The starting design was an antibody Fv modelled against an N-acetyltransferase from Burkholderiales. It sat mainly on the target's strands, which it engaged through CDR-H2, CDR-H3, CDR-L1 and CDR-L3.

Target sequence: MNEHKAQDRIVHEASPTHGVFFIEREGTRVAELTYQRGPKFATIDHTWVDDAMRGTGAGRRLVDAAVAWARTEQVKLRPVCSFARAVLQRVPEYSDVL

Starting Fv: VH: QVQLVQSGAEVKKPGSSVKVSCKASGGSIINLPISWVRQAPGQGLEWMGWILALIEGTNYAQKFQGRVIITADESSNTAYMELNSLKSEDTAVYYCAKFLYDDDSNGQESSPVGLDIWGQGTMVTVSS VL: DIVLTQTPLSLPVSLGDQASISCRSSQSLKRSRRRNSPHWYLQKPGQSPKLLIYKASKRFSGVPDRFSGSGSGTDFTLKISRVEAEDLGVYFCSQLDLSLSVTFGAGTKLELK

This is the structural model for those sequences.
């Protein structure tokens, strides 16, 4: 249980205009989400989950982290990435960042 | 099918500005991430910047920062690239192009990759 | 900043030859295994560039199977198994970074001997 929590920690590396949320296992990146940020909106332009991480909810957890970031930064999300778009469209609680 | 059609060739004097248009059809410009790329005669490809109208965002190559302005107008479905303070070394063909997004199966990956649709190019000649 | 170095800059061939073009990145493309792999373009004389290969090895729609891409880390190769007249032109490799900034290699001119 604790081993999986440590392996699945989401790290955020941000700049004023773009950023990445990612998960590493043993120094190897296994999932990531990137965004480009404008003044009022951001787009999630890339998501990727390694085959080893399929079925773990990693993709959804990365979108959840991006939503939390968007709320903190007071930006709206306009995803071009199909996975992120699908999550944002089907989770009613996320309508505030759209 | 998306198409990008650019404005015609221009001849400019040093110190002036040029504004090249890139009209989209088959899709709305607000949803088309547009890059501008130039090519001096006999030279390679040089990326100038992009606009993501969806987020009201731009990004410019460091070499052009301060001289280039990239905009989009949703009502005319057109992107523009303006290059100021022209020099003879700015003589080039200027292209607009859009990013391809690769959706790899099961909805767990989507990535921007290369530039799949290009405009026909606009020759800009800077001479006295 | 990542620099893409293409070799050779000029590649004279006869029709039917196998051709091989190299693209080397100044830094390993480890951050995203799929997204940071280079893309390949062909620019024929008087035309806009056309996407051939993306993510190092995937052929774009309509690209003949005589084109193949390979490589990993810093070293990538585009191969043409049998050169046809329509393949002549300048080949560019390209890479995107996290900000979607685009880097191009200097190009390789594939031309008749």
């Amino acid at each position: 249980m604790n081993e999986h929590k440590a392996q699945d920690r989401i790290v955020h590396e941000a700049s004023p205009t773009h950023g990445v949320f990612f998960i590493e296992r043993e120094g190897t990146r296994v999932a990531e989400l990137t965004y480009q940020r404008g003044p009022k909106f951001a787009t999630i332009d890339h998501t990727w989950v390694d085959d080893a991480m399929r079925g773990t909810g990693a993709g959804r957890r990365l979108v959840d982290a991006a939503v939390a970031w968007a709320r903190t930064e007071q930006v709206k999300l306009r995803p071009v990435c199909s996975f992120a778009r699908a999550v944002l469209q089907r989770v009613p609680e996320y309508s505030d960042v759209l | 099918q998306v198409q990008l059609v650019q404005s015609g060739a221009e001849v400019k004097k040093p110190g002036s500005s040029v504004k090249v248009s890139c009209k989209a059809s088959g899709g709305s410009i607000i949803n088309l991430p547009i890059s501008w790329v130039r090519q001096a005669p006999g030279q390679g490809l040089e990326w100038m910047g992009w606009i993501l109208a969806l987020i009201e965002g731009t990004n410019y190559a460091q070499k052009f920062q301060g001289r280039v302005i990239i905009t989009a107008d949703e009502s005319s479905n057109t992107a523009y690239m303006e290059l100021n303070s022209l020099k003879s070394e700015d003589t080039a063909v200027y292209y607009c192009a859009k990013f391809l997004y690769d959706d790899d199966s099961n909805g767990q990956e989507s990535s921007p990759v290369g530039l799949d649709i290009w405009g026909q190019g606009t020759m800009v000649t800077v001479s006295s | 900043d990542i620099v893409l170095t293409q070799t050779p800059l000029s590649l004279p061939v006869s029709l039917g030859d196998q051709a091989s073009i190299s693209c080397r990145s100044s830094q390993s493309l480890k951050r995203s295994r799929r997204r940071n792999s280079p893309h390949w373009y062909l620019q024929k004389p008087g035309q806009s560039p056309k996407l051939l290969i993306y993510k190092a090895s995937k052929r774009f729609s309509g690209v003949p199977d005589r084109f193949s891409g390979s490589g990993s880390g810093t070293d990538f190769t585009l191969k043409i198994s049998r050169v046809e007249a329509e393949d002549l032109g300048v080949y560019f490799c390209s890479q995107l970074d996290l900000s979607l900034s685009v880097t191009f290699g200097a190009g390789t001119k594939l031309e008749l001997k």

All structures and binding effects described here were computed, not measured. Binder residues carry H: or L: for the heavy or light chain, and target residues have no prefix. Numbering is sequential along each chain and follows no antibody scheme.

In CDR-H2, H:I55 lay against Q36, R37 and F41 to T43. CDR-H3 made backbone hydrogen bonds with T47 and V49 and reached S82, while the light chain contacted H18, E32 and Q36. Each mutant was built from and compared with the best design so far, called the reference.

The first mutant was H:I55V + L:L98N + L:L100H. All three original residues touched Q36, L:L98 through a backbone hydrogen bond. The mutant was predicted to bind more weakly and was set aside. H:V55 gained a backbone bond with G38 and L:H100 bonded to D45, but all three positions loosened or lost their hold on Q36. That shared loss may explain the result, though no single swap can be blamed.

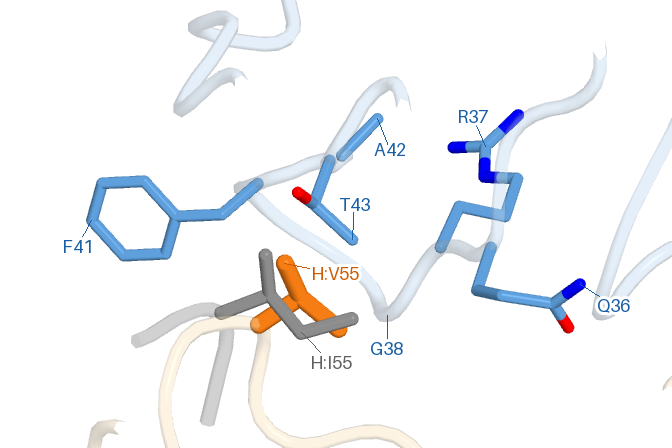
H:I55V beside Q36 to G38 and F41 to T43, with the old side chain gray, the new one orange and target residues blue. These views use one predicted model apiece and draw its polar contacts as dashes; some don't hold up in repeat predictions, and the text doesn't count them.

H:S110E changed a serine that rested on C81 and bonded through its backbone to H46 and T47. Predicted binding was about the same, and the reference stood. Glutamate preserved those contacts and added hydrogen bonds to S82, whose value may have been offset by the cost of stripping water from a carboxylate.

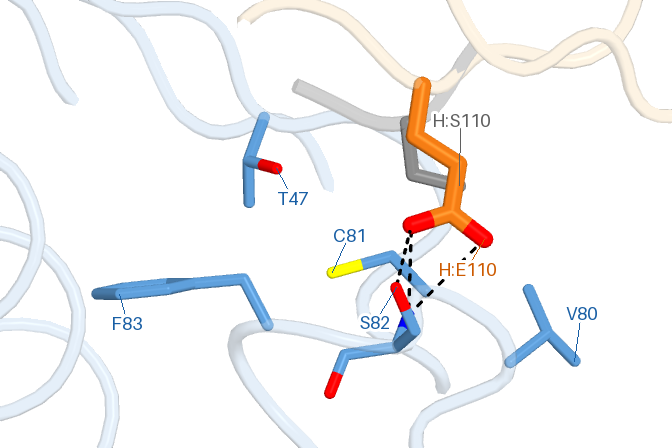
H:S110E with T47 and V80 to F83.

H:E56R reversed the charge of a residue that only grazed P39, K40 and F41. This was a far poorer predicted binder and was dropped. The mutant could not be placed reliably on the target, so its contacts are unknown. Repulsion between arginine and K40 is one possible cause.

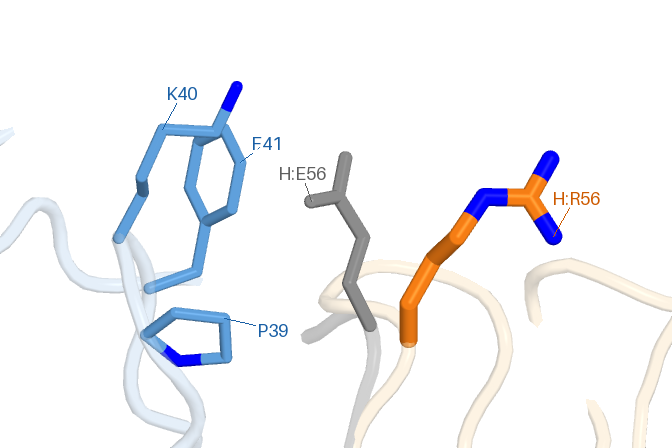
H:E56R, overlaid on the reference pose, near P39, K40 and F41.

In H:D103N + H:Q108E + H:E109S, the original residues respectively bonded to S82, paired with the V49 backbone while touching R54, and leaned on W48. Weaker binding was predicted, so the swaps were not kept. H:N103 lost the S82 bond, and H:E108 touched V49 and F83 without the backbone pairing. These losses apparently outweighed a new bond from H:S109 to V49 and a salt bridge between H:D104 and R54.

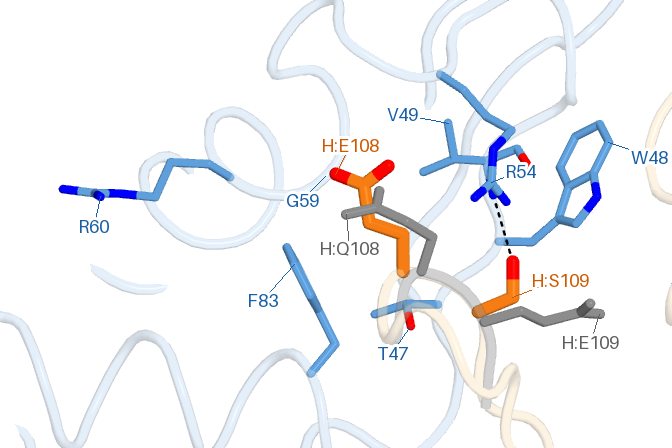
H:Q108E + H:E109S among T47, W48, V49, R54 and F83.

L:R34I replaced a CDR-L1 arginine in marginal contact with W48. The mutant was predicted to bind more tightly and became the reference. Isoleucine settled against H46, and neighbouring L:R33 gained a backbone hydrogen bond to E32. A compact hydrophobic group probably suited the histidine ring better than a long, charged one.

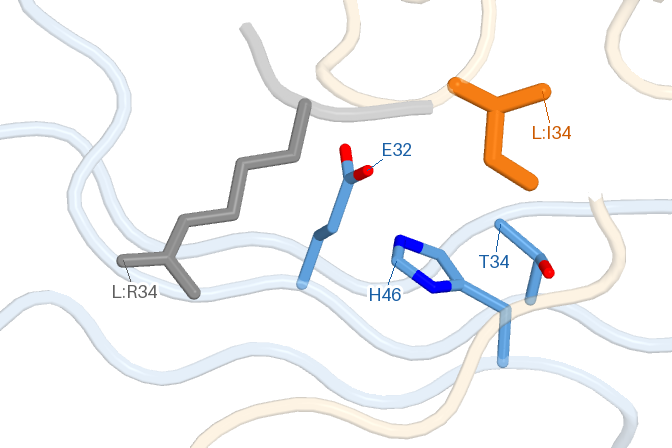
L:R34I near E32, T34 and H46, with the earlier binder overlaid on the mutant's pose.

H:G107S added a side chain where glycine had no persistent contact. The prediction hardly moved, and glycine stayed. Serine merely brushed V49 and R54. Elsewhere L:L98 gained contact with V20 while H:Q108 lost it with R54, perhaps an even trade.

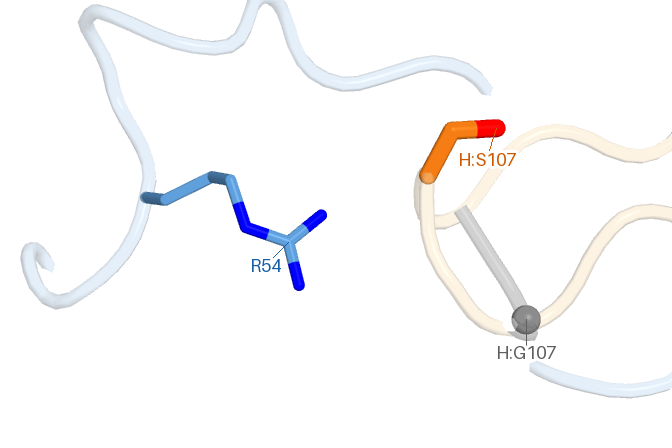
H:G107S near R54, with the earlier binder overlaid on the mutant's pose.

L:R33L removed the arginine that lay against E32 and W48 and bonded to E32 through its backbone. The result was a poorer predicted binder, and arginine was retained. Leucine only skimmed R29 and E32, and H:Q108 came away from R54. Arginine's length and positive charge plausibly fitted a site bordered by a carboxylate and an aromatic ring.

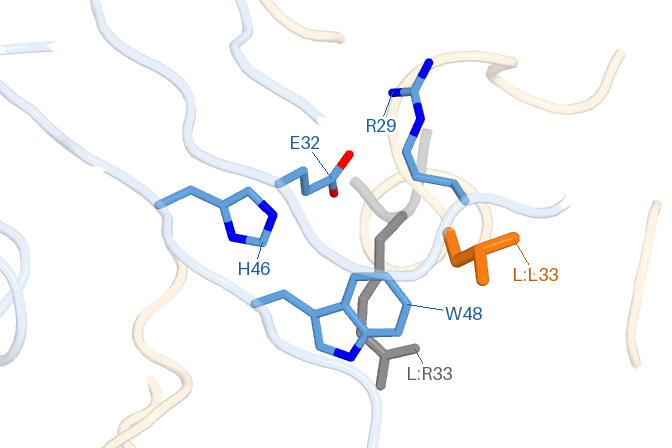
L:R33L with R29, E32, H46 and W48.

H:I55H put an imidazole in place of the isoleucine nestled among Q36 to G38 and F41 to T43. This mutant was predicted to bind far more weakly and was discarded. Histidine found no lasting contact and the pose shifted, costing the H:L54 bond to R78 and the contacts of H:Q108 with R54 and L:L100 with Q36. The site probably could not accommodate a rigid, polar ring.

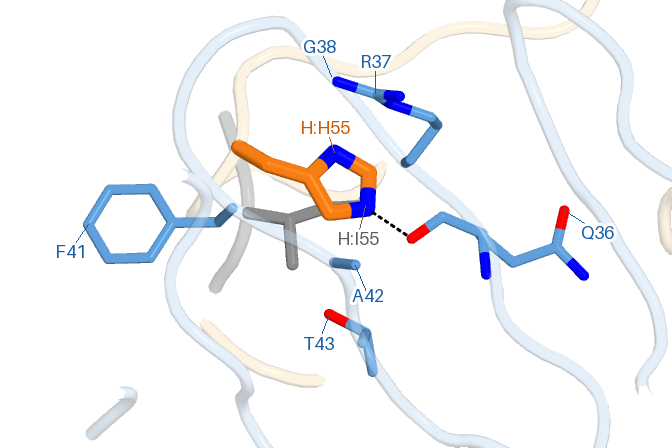
H:I55H with Q36 to G38 and F41 to T43.

H:S111T added a methyl group to a serine hydrogen-bonded to H46. Predicted affinity was essentially unchanged, as was the reference. Threonine kept the bond and rested against H46, while H:S110 gained a bond to the S82 backbone. The added contacts brought no evident benefit.

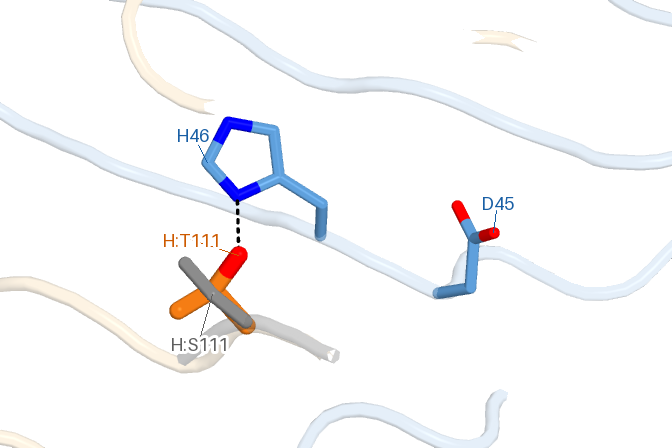
H:S111T beside D45 and H46.

H:W50E exchanged a tryptophan lying on Q36 for a smaller, acidic residue. The mutant was predicted to bind about equally well and was not adopted. Glutamate made no stable contact with the target, suggesting that the tryptophan's contact had contributed little.

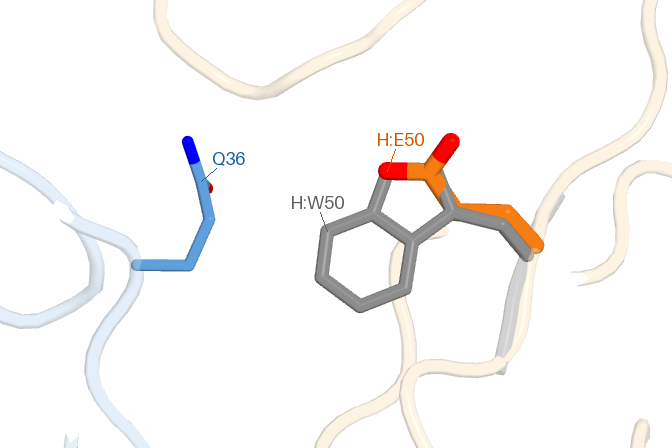
H:W50E and target residue Q36.

H:L54E + H:N106D + H:S111R altered a leucine that touched R78 and bonded to it through the backbone, an asparagine at the fringe of R54, and the serine bonded to H46. Predicted binding weakened, and the reference held. H:D106 formed a salt bridge with R54 and L:L98 reached V20, but the hydrogen bonds from H:54 to R78, H:111 to H46 and L:R33 to E32 disappeared. The new charge pair seemingly could not repay those losses, although the individual effects were not separated.

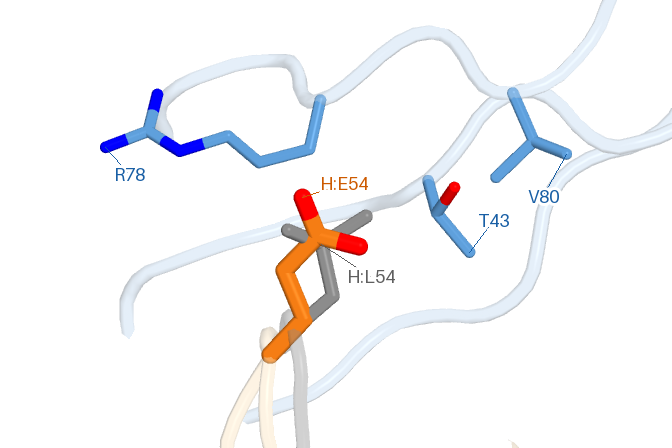
H:L54E with T43, R78 and V80.

H:P112F replaced a CDR-H3 proline that sat against H46. It gave a better predicted binder and was carried forward. Phenylalanine lay against D45 and V80, and H:Y101 gained contact with C81 and hydrogen bonds to the D45 and C81 backbones. H:S110 lost its C81 contact and H:S111 its H46 bond. The larger ring probably covered this surface more fully, and removing proline may also have let the loop resettle.

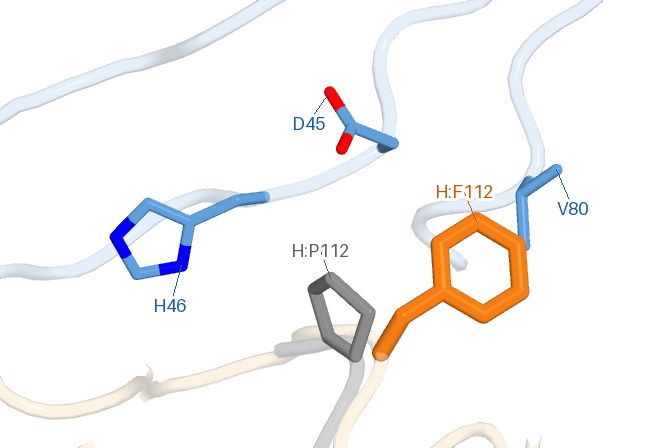
H:P112F among D45, H46 and V80.

In H:S105P + H:Q108Y + L:R35L, the serine and arginine had no consistent target partner, and the glutamine by now only brushed T47 to V49 and R54. Tighter binding was predicted, and all three swaps entered the reference. H:Y108 restored the V49 backbone pairing and the R54 contact, L:L35 met H46, and H:P105 lightly touched S82 and F83. H:G107 also gained a backbone bond to T47. Aromatic contact with arginine, hydrophobic cover for H46 and a stiffer loop could each have helped, but none was tested alone.

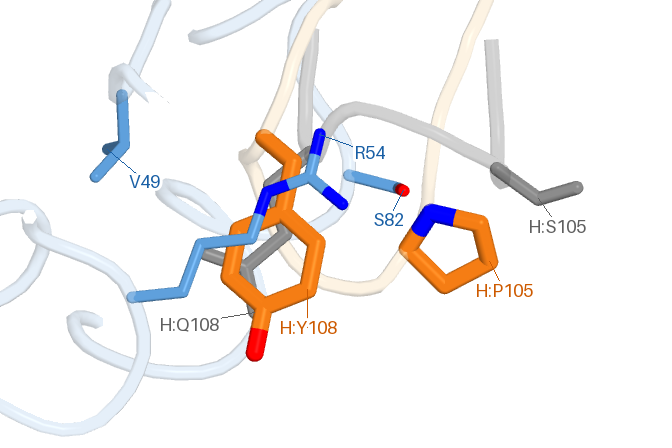
H:Q108Y + H:S105P with V49, R54 and S82.

H:Y101F removed the hydroxyl from a tyrosine that touched D45, V80 and C81 and bonded to the D45 and C81 backbones. Little changed in predicted binding, so tyrosine remained. Phenylalanine lost both bonds but kept the packing, which suggests that the ring mattered more than the hydroxyl.

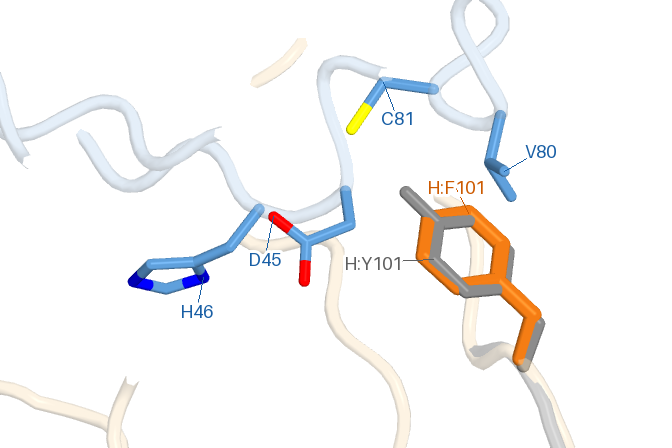
H:Y101F with D45, H46, V80 and C81.

H:E109S, this time alone, shortened the residue leaning on W48. It yielded a comparable predicted binder and was not retained. Serine scarcely reached T47 and W48, while H:Y108 gained side contact with V49. The glutamate thus appeared dispensable, at least in this background.

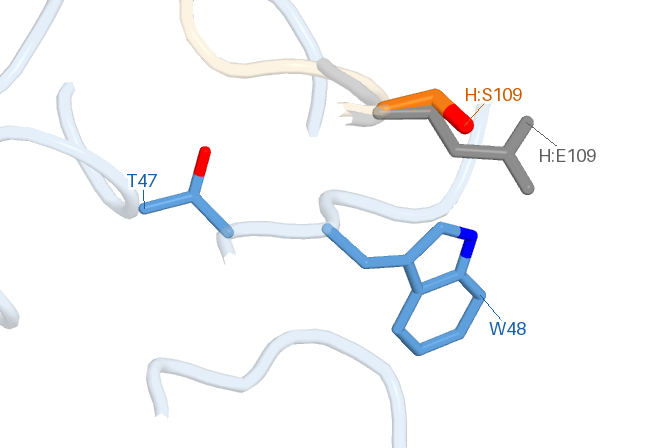
H:E109S beside T47 and W48.

H:S110R revisited the serine whose backbone bonded to H46 and T47. The mutant was predicted to bind more weakly, and serine was kept. Arginine preserved both bonds, touched C81 and F83 and bonded to S82, and H:E109 reached H46, but H:G107 lost its bond to T47. Since glutamate had been tolerated here earlier, arginine's greater length or positive charge may have disturbed the loop.

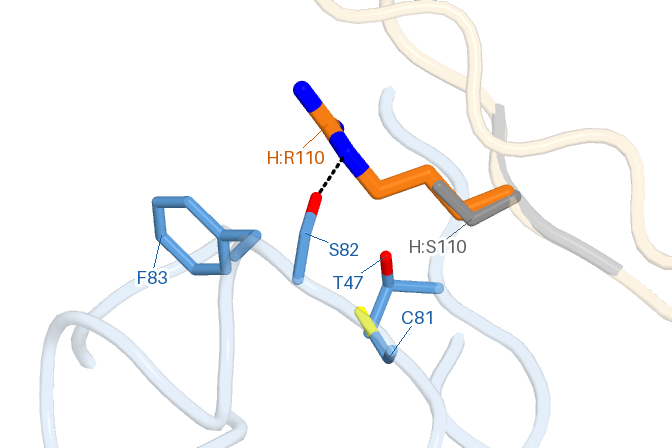
H:S110R with T47 and C81 to F83.

L:L98V trimmed a leucine that touched V20 and made a backbone bond to Q36. Predicted affinity stayed level, leaving the reference in place. Valine maintained both interactions and also met T34, so either aliphatic residue seemed adequate.

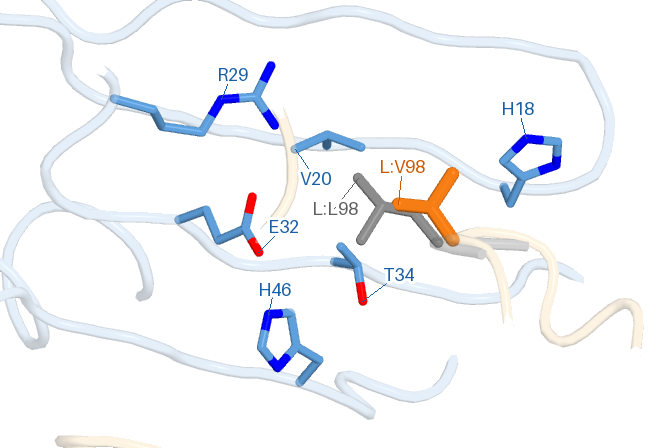
L:L98V among H18, V20, R29, E32, T34 and H46.

H:I55S placed a small polar residue where isoleucine contacted Q36 to G38 and F41 to T43. The mutant was predicted to bind about as tightly as the reference and did not replace it. Serine touched A42 and made backbone bonds with G38 and T43, while H:L52 came against T43. These gains probably compensated for the lost packing, implying that histidine's difficulty lay more in shape than in polarity.

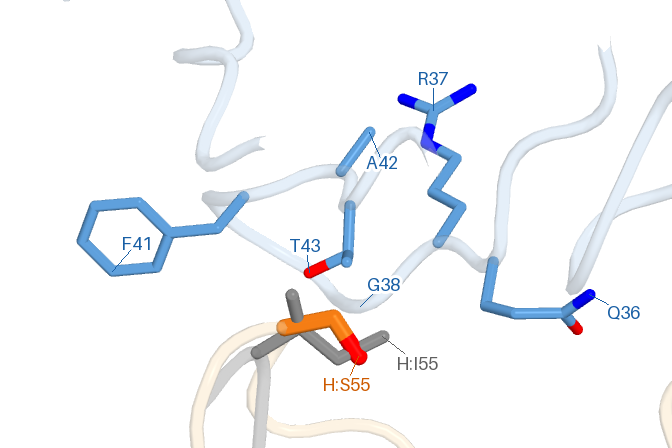
H:I55S with Q36 to G38 and F41 to T43.

The best design overall carried H:S105P + H:Q108Y + H:P112F + L:R34I + L:R35L. It was predicted to bind far more tightly than the starting Fv, and its interface was modelled with confidence.

Final Fv: VH: QVQLVQSGAEVKKPGSSVKVSCKASGGSIINLPISWVRQAPGQGLEWMGWILALIEGTNYAQKFQGRVIITADESSNTAYMELNSLKSEDTAVYYCAKFLYDDDPNGYESSFVGLDIWGQGTMVTVSS VL: DIVLTQTPLSLPVSLGDQASISCRSSQSLKRSRILNSPHWYLQKPGQSPKLLIYKASKRFSGVPDRFSGSGSGTDFTLKISRVEAEDLGVYFCSQLDLSLSVTFGAGTKLELK

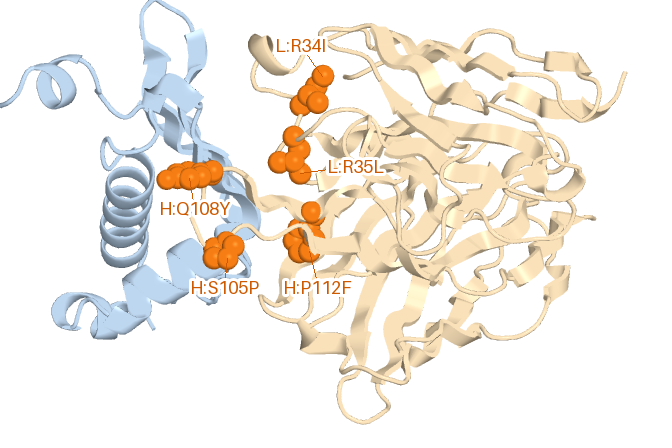
The final complex, with the target pale blue, the binder pale orange and side chains that differ from the start as orange spheres.

For this target, the predictions favored a CDR-H3 whose backbone bonded along H46, T47 and V49 through H:107, H:108 and H:110, supported by aromatic rings at H:101 and H:112 against D45 and V80. They also favored an aliphatic CDR-L1 side chain near H46, supplied first by L:I34 and in the final model by L:L35. That leucine, tyrosine at H:108 and proline at H:105 were supported only as a set. Contact around Q36 to T43 was served by isoleucine or serine at H:55 and leucine or valine at L:98, with H:L54 holding R78 nearby.

The predictions disfavored histidine at H:55 and arginine at H:56 most strongly, and also arginine at H:110, leucine at L:33, and combinations that gave up backbone bonds to Q36, V49 or R78. H:50 and H:109 tolerated substantial change. Extra hydrogen bonds or salt bridges did not reliably improve predicted binding, whereas every improved mutant brought a hydrophobic or aromatic side chain against the target.